The target is a dinitrogenase iron-molybdenum cofactor biosynthesis domain-containing protein from Bacteroidia.

Target sequence: MSNLKNQKKHHPMKVAITSSGKELTSLPDKRFGRCNCFVIYDTESDSVEVVDNPSRDYNEGAGPAAMQLIASKGAGKIITGHLGGKAASVAKQLGIEMTPLDDNQRSVEEVIQMIKQNS

Starting minibinder: GPERYLRIFAMMYDGEEELEIAREALELAARYIRRLGIRSPRLQQILYVGALVEAQRLVHALSEARRRQ

Structure prediction before any mutation:
Amino acid sequence: MSNLKNQKKHHPMKVAITSSGKELTSLPDKRFGRCNCFVIYDTESDSVEVVDNPSRDYNEGAGPAAMQLIASKGAGKIITGHLGGKAASVAKQLGIEMTPLDDNQRSVEEVIQMIKQNS
Amino acid sequence: GPERYLRIFAMMYDGEEELEIAREALELAARYIRRLGIRSPRLQQILYVGALVEAQRLVHALSEARRRQ
């Protein structure tokens, strides 16, 4: 039991969701690097953090910059629409899993409920 | 180590000044990681990437300030 837990223990996971607004009733943002903000859901504490996205104003490198930002918040997974090649490369190097948004027009809070149901 | 994170930053910026800003930020993070005895690879990554976020904010601010001169 203890050896198995030490070798294969689950890490607490924070999931970043691109959001079109700061309210959890907002729709996710299809953009990654230039999304309005991120909602960071902590699956361990069942809490959220809304993080502004300053990368949307950068002249270049918005995708990789946004990836660094969510990684600095401890995110191990992102749920987003489009991910450019440089941002995808950064995600791979940082060990961040990408899951695409579905087409159902679910709000950010509905996405969070789906995360809870599938965990 | 910090060299891996400098290479990540270099995917966005290739100028000497920008890379030196990132290098200095990463070196500061490395000193604190060592001083505080932080061994967790995940926590180290959070700290190094946090340093890169701050380096990038400075690079952006300098670019904006120079555009207005």

Nothing here is measured in a lab: every structure and every effect is a computed prediction.

The first mutant makes two changes in the binder's third helix, R42K and L52M. R42 hydrogen-bonds to the backbone of target G74, and L52 rests against target Q68. The mutant is predicted to bind more weakly, so the starting design remains our template. K42 keeps the hydrogen bond and M52 still meets Q68, which leaves the loss unexplained.

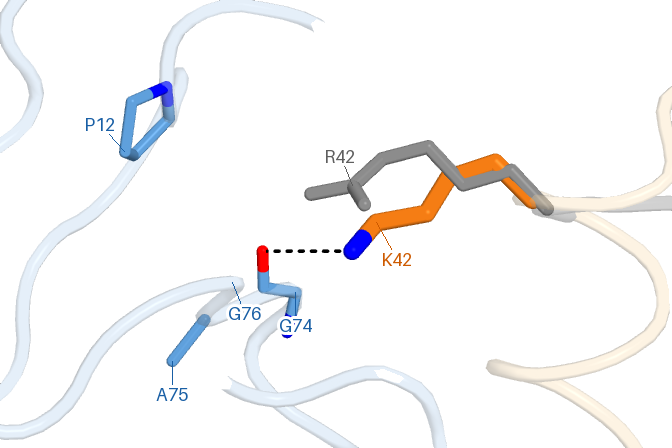
R42K near target G74, A75 and G76, with the old side chain gray, the new one orange and target residues blue. The close-ups each come from a single predicted structure, whose polar contacts are dashed; the description keeps to bonds found in a majority of the models.

Next come Y5R and L52Y. Y5, in the first helix, only grazes target L94, while L52 lies against target Q68. Predicted binding is much weaker. The mutant cannot be placed reliably on the target, so we can only suspect the charge near a leucine or the bulky ring at 52.

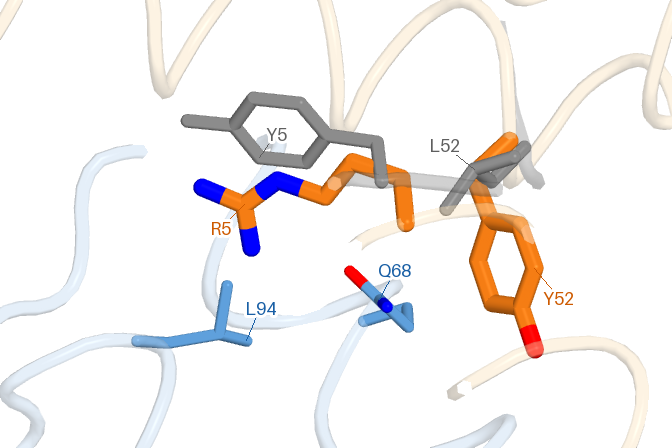
L52Y and Y5R, with target Q68 and L94.

Now take Q45W alone. Q45, in the third helix, leans on target L94 and hydrogen-bonds to its backbone. This is predicted to be strongly deleterious, and no dependable complex emerges. Tryptophan is probably too large, or poorly shaped, to reproduce the glutamine's bond.

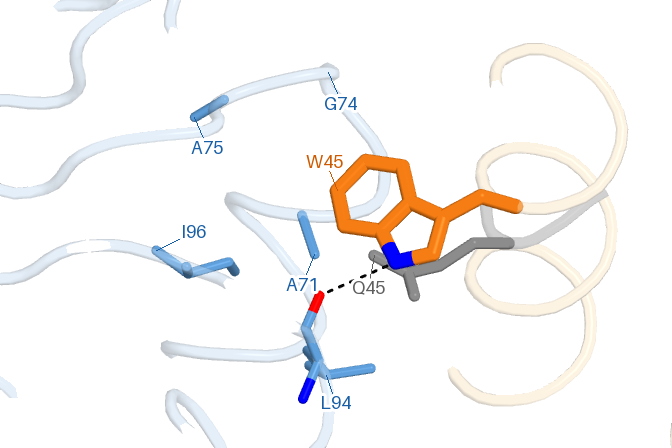
Q45W among target A71, G74, A75, L94 and I96.

One helical turn along is V49M, at a valine nestled among target Q68, A71, S72 and L94. The mutant is predicted to bind more tightly and becomes the template. M49 has the same neighbours, and binder Y5 now settles against L94. The longer, flexible methionine likely fills this hollow better.

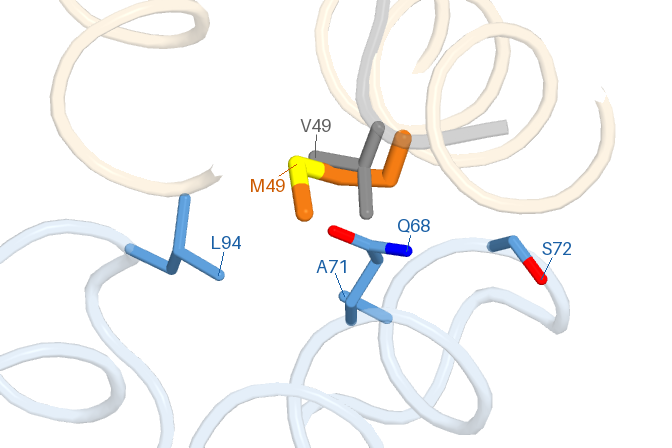
V49M with target Q68, A71, S72 and L94.

To that template we add R4K and L52V. R4, in the first helix, donates a hydrogen bond to the backbone of target Q93, and L52 touches target Q68. Together they are predicted to weaken binding greatly, and we discard them. Both contacts survive, so the interface offers no clear reason.

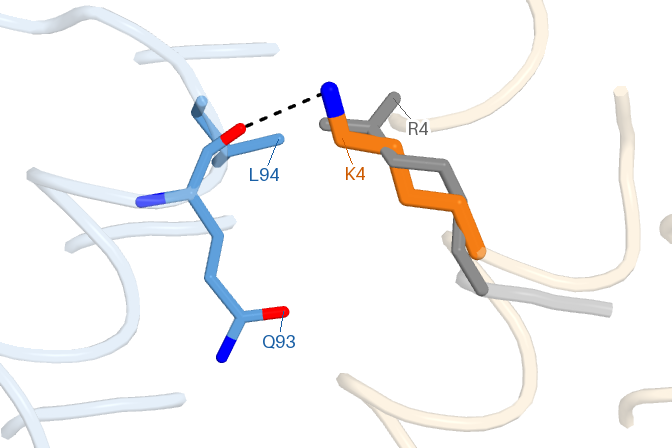
R4K beside target Q93 and L94.

The following mutant combines I46V, V53A and Q56L along the third helix. On the target, I46 touches G74, V53 touches Q68, and Q56 lies against Y58 while hydrogen-bonding to Q68. The set is predicted to be highly deleterious. V46 and A53 hardly reach the target, and L56 meets target A65 but cannot make the hydrogen bond. Thinner packing and the lost bond may both contribute.

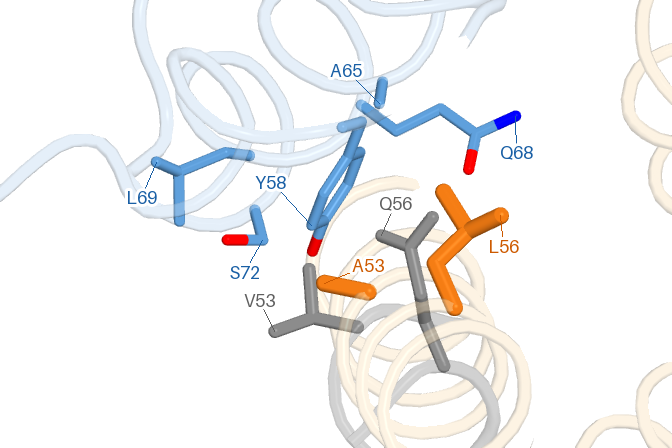
Q56L and V53A, with target Y58, A65, Q68, L69 and S72.

Consider M11D with R42G. M11, in the first helix, contacts target K86 and V90, and R42 bonds to the backbone of target G74. This mutant is predicted to bind far more tightly, and we carry both changes forward. D11 only brushes K86, and G42 has no stable partner. Binder F9, however, now lies against target P64, Q68 and V90, while I8 leaves target L94 and Q56 loses its bond to Q68. An acid near a lysine and a resettled first helix could explain the gain, though neither change is tested alone.

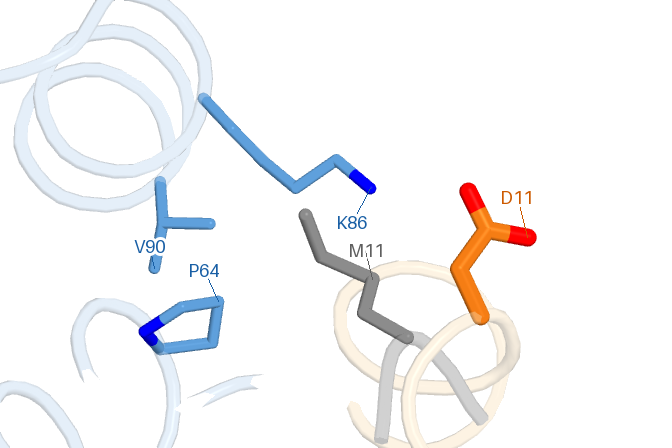
M11D with target P64, K86 and V90.

Then we have I46S and L52Y, where I46 covers target S72 and G74, and L52 adjoins target Q68. Much weaker binding is predicted, with no trustworthy arrangement of the two chains. Serine would give up a nonpolar cover and tyrosine might crowd its site, so either could be responsible.

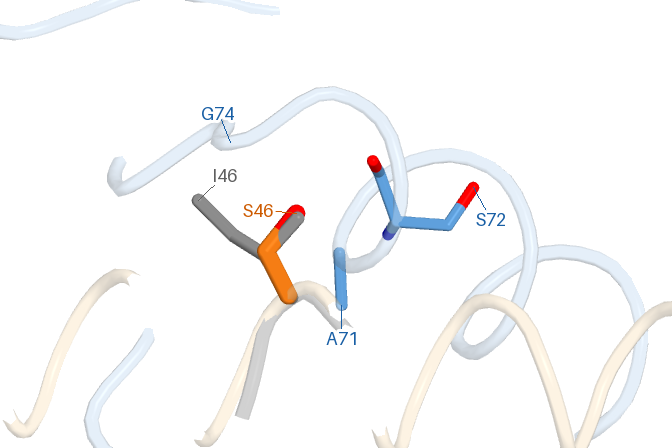
I46S, overlaid on the template's pose, with target A71, S72 and G74.

Y13S and M49L pair a loop position with the third helix. Y13 skims target Q68, and M49 fills the hollow bordered by target Q68, A71, S72 and L94. The pair is predicted to be severely deleterious, and its placement is uncertain. Branched leucine may fit less well than methionine, but removing the tyrosine ring could matter as much.

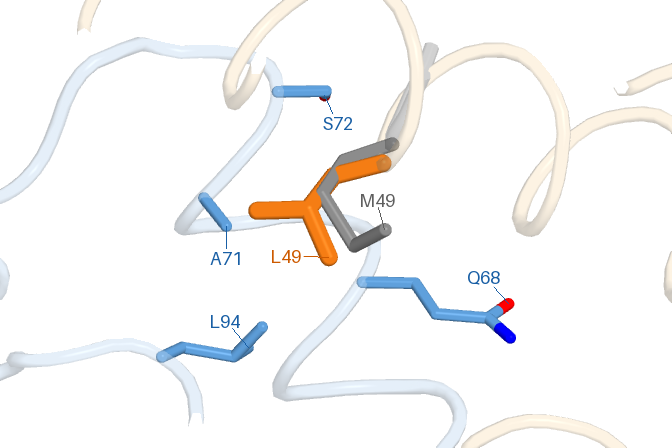
M49L, overlaid on the template's pose, with target Q68, A71, S72 and L94.

Now M12L, G42R and V53A arrive together. M12, in the first helix, touches target P64 and A65, G42 holds on to nothing, and V53 meets target Q68 and L69. The mutant is predicted to bind more tightly and takes over as the template. L12 shifts to target G61 and P64, R42 restores the bond to G74, and A53 still reaches Q68. Binder Y13 gains a hydrogen bond to Q68, while R4 loses its bond to target Q93. The new bonds and the leucine's fit are plausible causes. Notice that V53A also appeared in a losing mutant, so its own effect is unresolved.

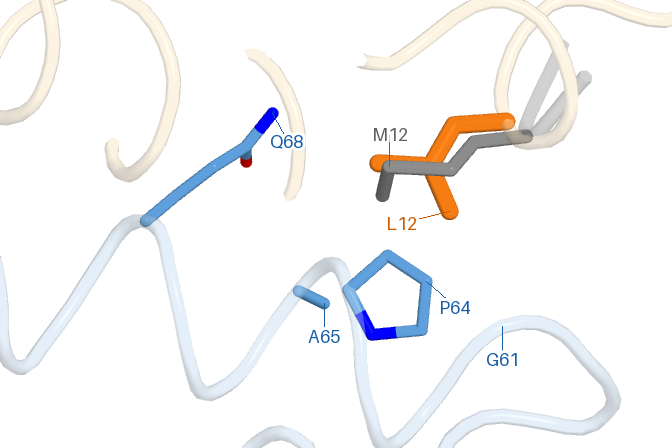
M12L with target G61, P64, A65 and Q68.

We turn to F9L, L52M and S63T. F9 sits among target P64, Q68 and V90, L52 is beside Q68, and S63, further along the third helix, is just within reach of target N59. Predicted binding becomes far weaker, and no convincing complex forms. Losing the broad aromatic face at 9 is a reasonable suspect, although the other changes may share the blame.

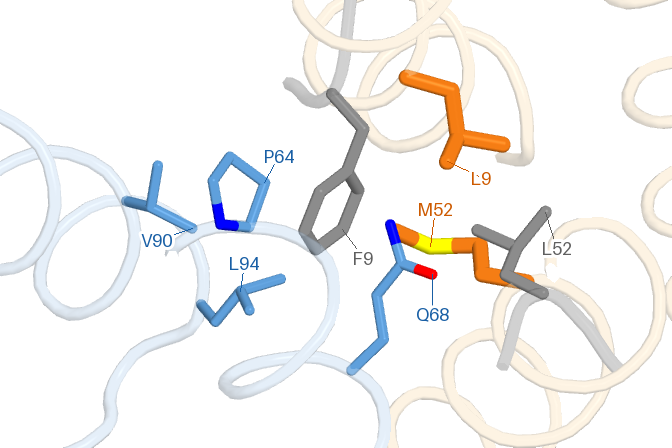
F9L and L52M, with target P64, Q68, V90 and L94.

Another mutant carries Y5N, Y13W and G50Y. Y5 lies against target L94, Y13 hydrogen-bonds to target Q68, and G50, in the third helix, scarcely meets target S72. These changes are predicted to be very deleterious. N5 lets go of the target, W13 merely grazes Q68, and binder Q45 loses its bond to L94. Y50 does press against S72 and R4 regains its bond to target Q93, but these gains apparently fail to compensate.

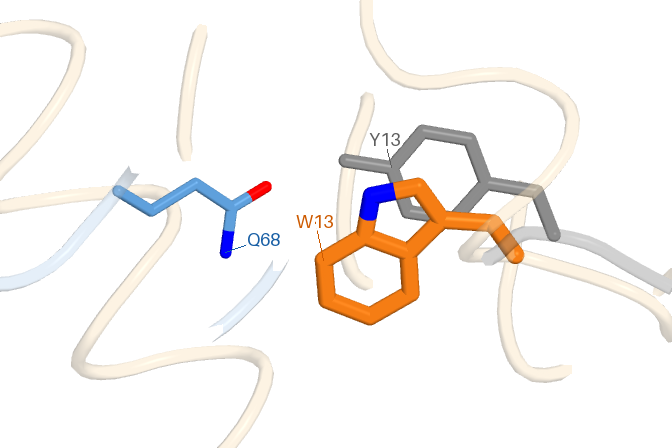
Y13W next to target Q68.

What about L12Y, I46Q and S63H? L12 rests on target G61 and P64, I46 covers target S72 and G74, and S63 lightly touches target N59. The mutant is predicted to bind far more weakly, and its position on the target is unresolved. Tyrosine may be too big so close to the target's backbone, and glutamine may be too polar at 46.

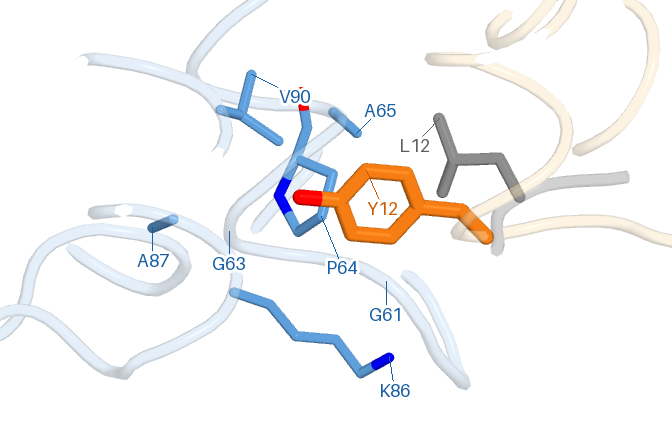
L12Y, overlaid on the template's pose, with target G61, P64, A65, K86 and V90.

L52R and Q56W sit a turn apart, where L52 contacts target Q68 and Q56 contacts target Y58. The prediction is again much weaker binding, without a reliable complex to inspect. Both replacements are larger and one brings a charge, so crowding or charge burial is possible.

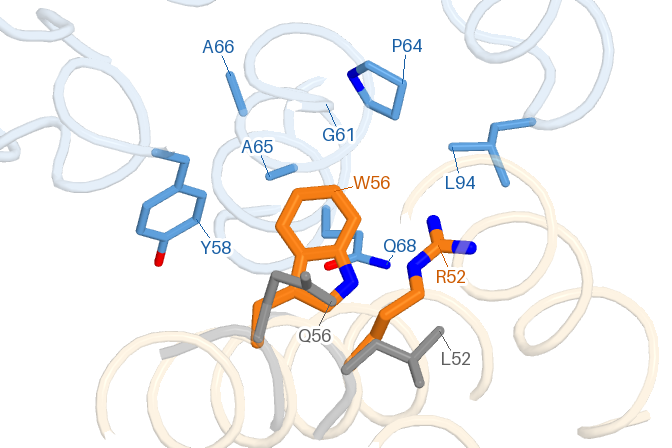
Q56W and L52R, overlaid on the template's pose, with target Y58, P64, A65 and Q68.

F9Y adds just a hydroxyl to the ring lying among target P64, Q68 and V90. It is predicted to be strongly deleterious. Y9 keeps those neighbours and R4 bonds to target Q93 again, but L12 leaves target G61, and D11 loses the salt bridge to target K86 that it makes in this template. The hydroxyl probably fits poorly in this largely nonpolar site and nudges the first helix aside.

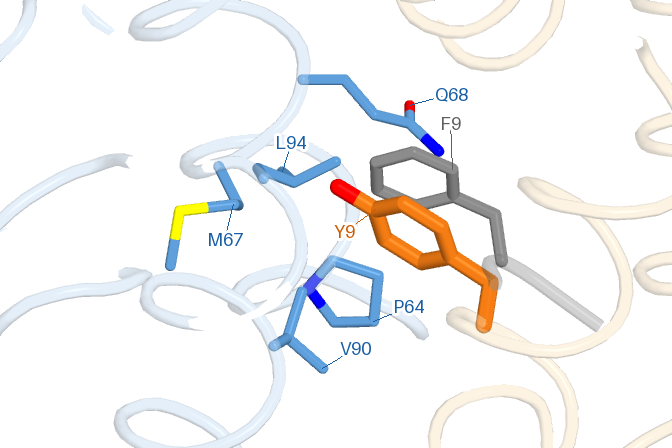
F9Y with target P64, M67, Q68, V90 and L94.

F9W and M49A alter both helices. F9 touches target P64, Q68 and V90, and M49 touches target Q68, A71, S72 and L94. This mutant is predicted to bind much more weakly, so the template stands. W9 leaves P64 and reaches target M67 and L94, while A49 keeps only A71 and S72. Binder R4, I8 and L12 pick up contacts, but the D11 salt bridge goes, as do the contacts of L12 with target G61 and Q56 with target Y58. The bigger ring may displace the first helix while alanine leaves the hollow underfilled.

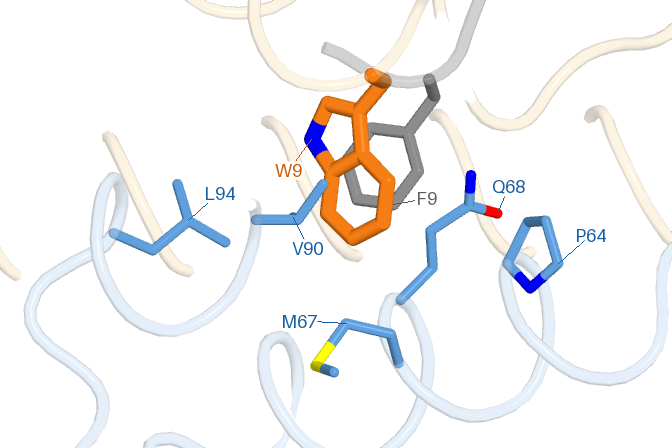
F9W with target P64, M67, Q68, V90 and L94.

The best design overall is therefore that template, which differs from the start by M11D, M12L, V49M and V53A, with arginine back at 42. It is predicted to bind far more tightly than the starting design, through a confidently modelled interface.

Final sequence: GPERYLRIFADLYDGEEELEIAREALELAARYIRRLGIRSPRLQQILYMGALAEAQRLVHALSEARRRQ

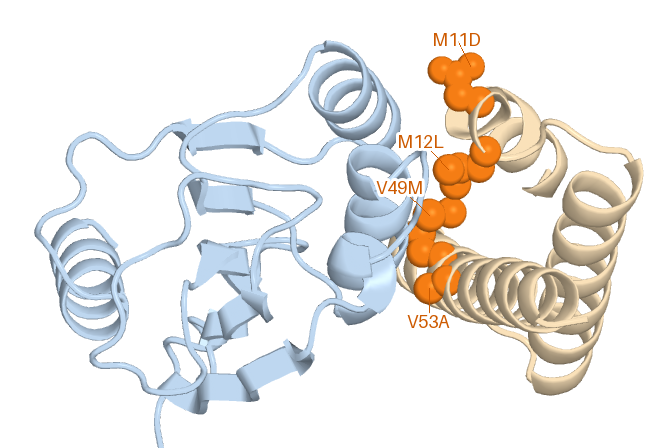
The final complex, with the target pale blue, the binder pale orange and the side chains that differ from the start as orange spheres.

So what does this target want? The predictions favor closely fitted nonpolar side chains on both sides of target Q68. The clearest cases are a flexible methionine at binder position 49, reaching target A71, S72 and L94, and a plain phenylalanine at 9, against target P64 and V90. They also favor glutamine at 45, bonding to the backbone of target L94.

With less certainty, since these positions only changed in combination, the predictions favor an acid at 11 facing target K86, leucine at 12 by target G61 and P64, and tyrosines at 5 and 13 for target L94 and Q68. The same goes for keeping I46, L52 and Q56: every mutant that replaces one of them is predicted to bind more weakly. Arginine at 42 offers a bond to target G74, although a large gain came without it.

The things to avoid are a hydroxyl on the ring at 9, tryptophan at 45 and, more tentatively, bulky replacements at 12, 52 and 56 or smaller or polar ones at 46.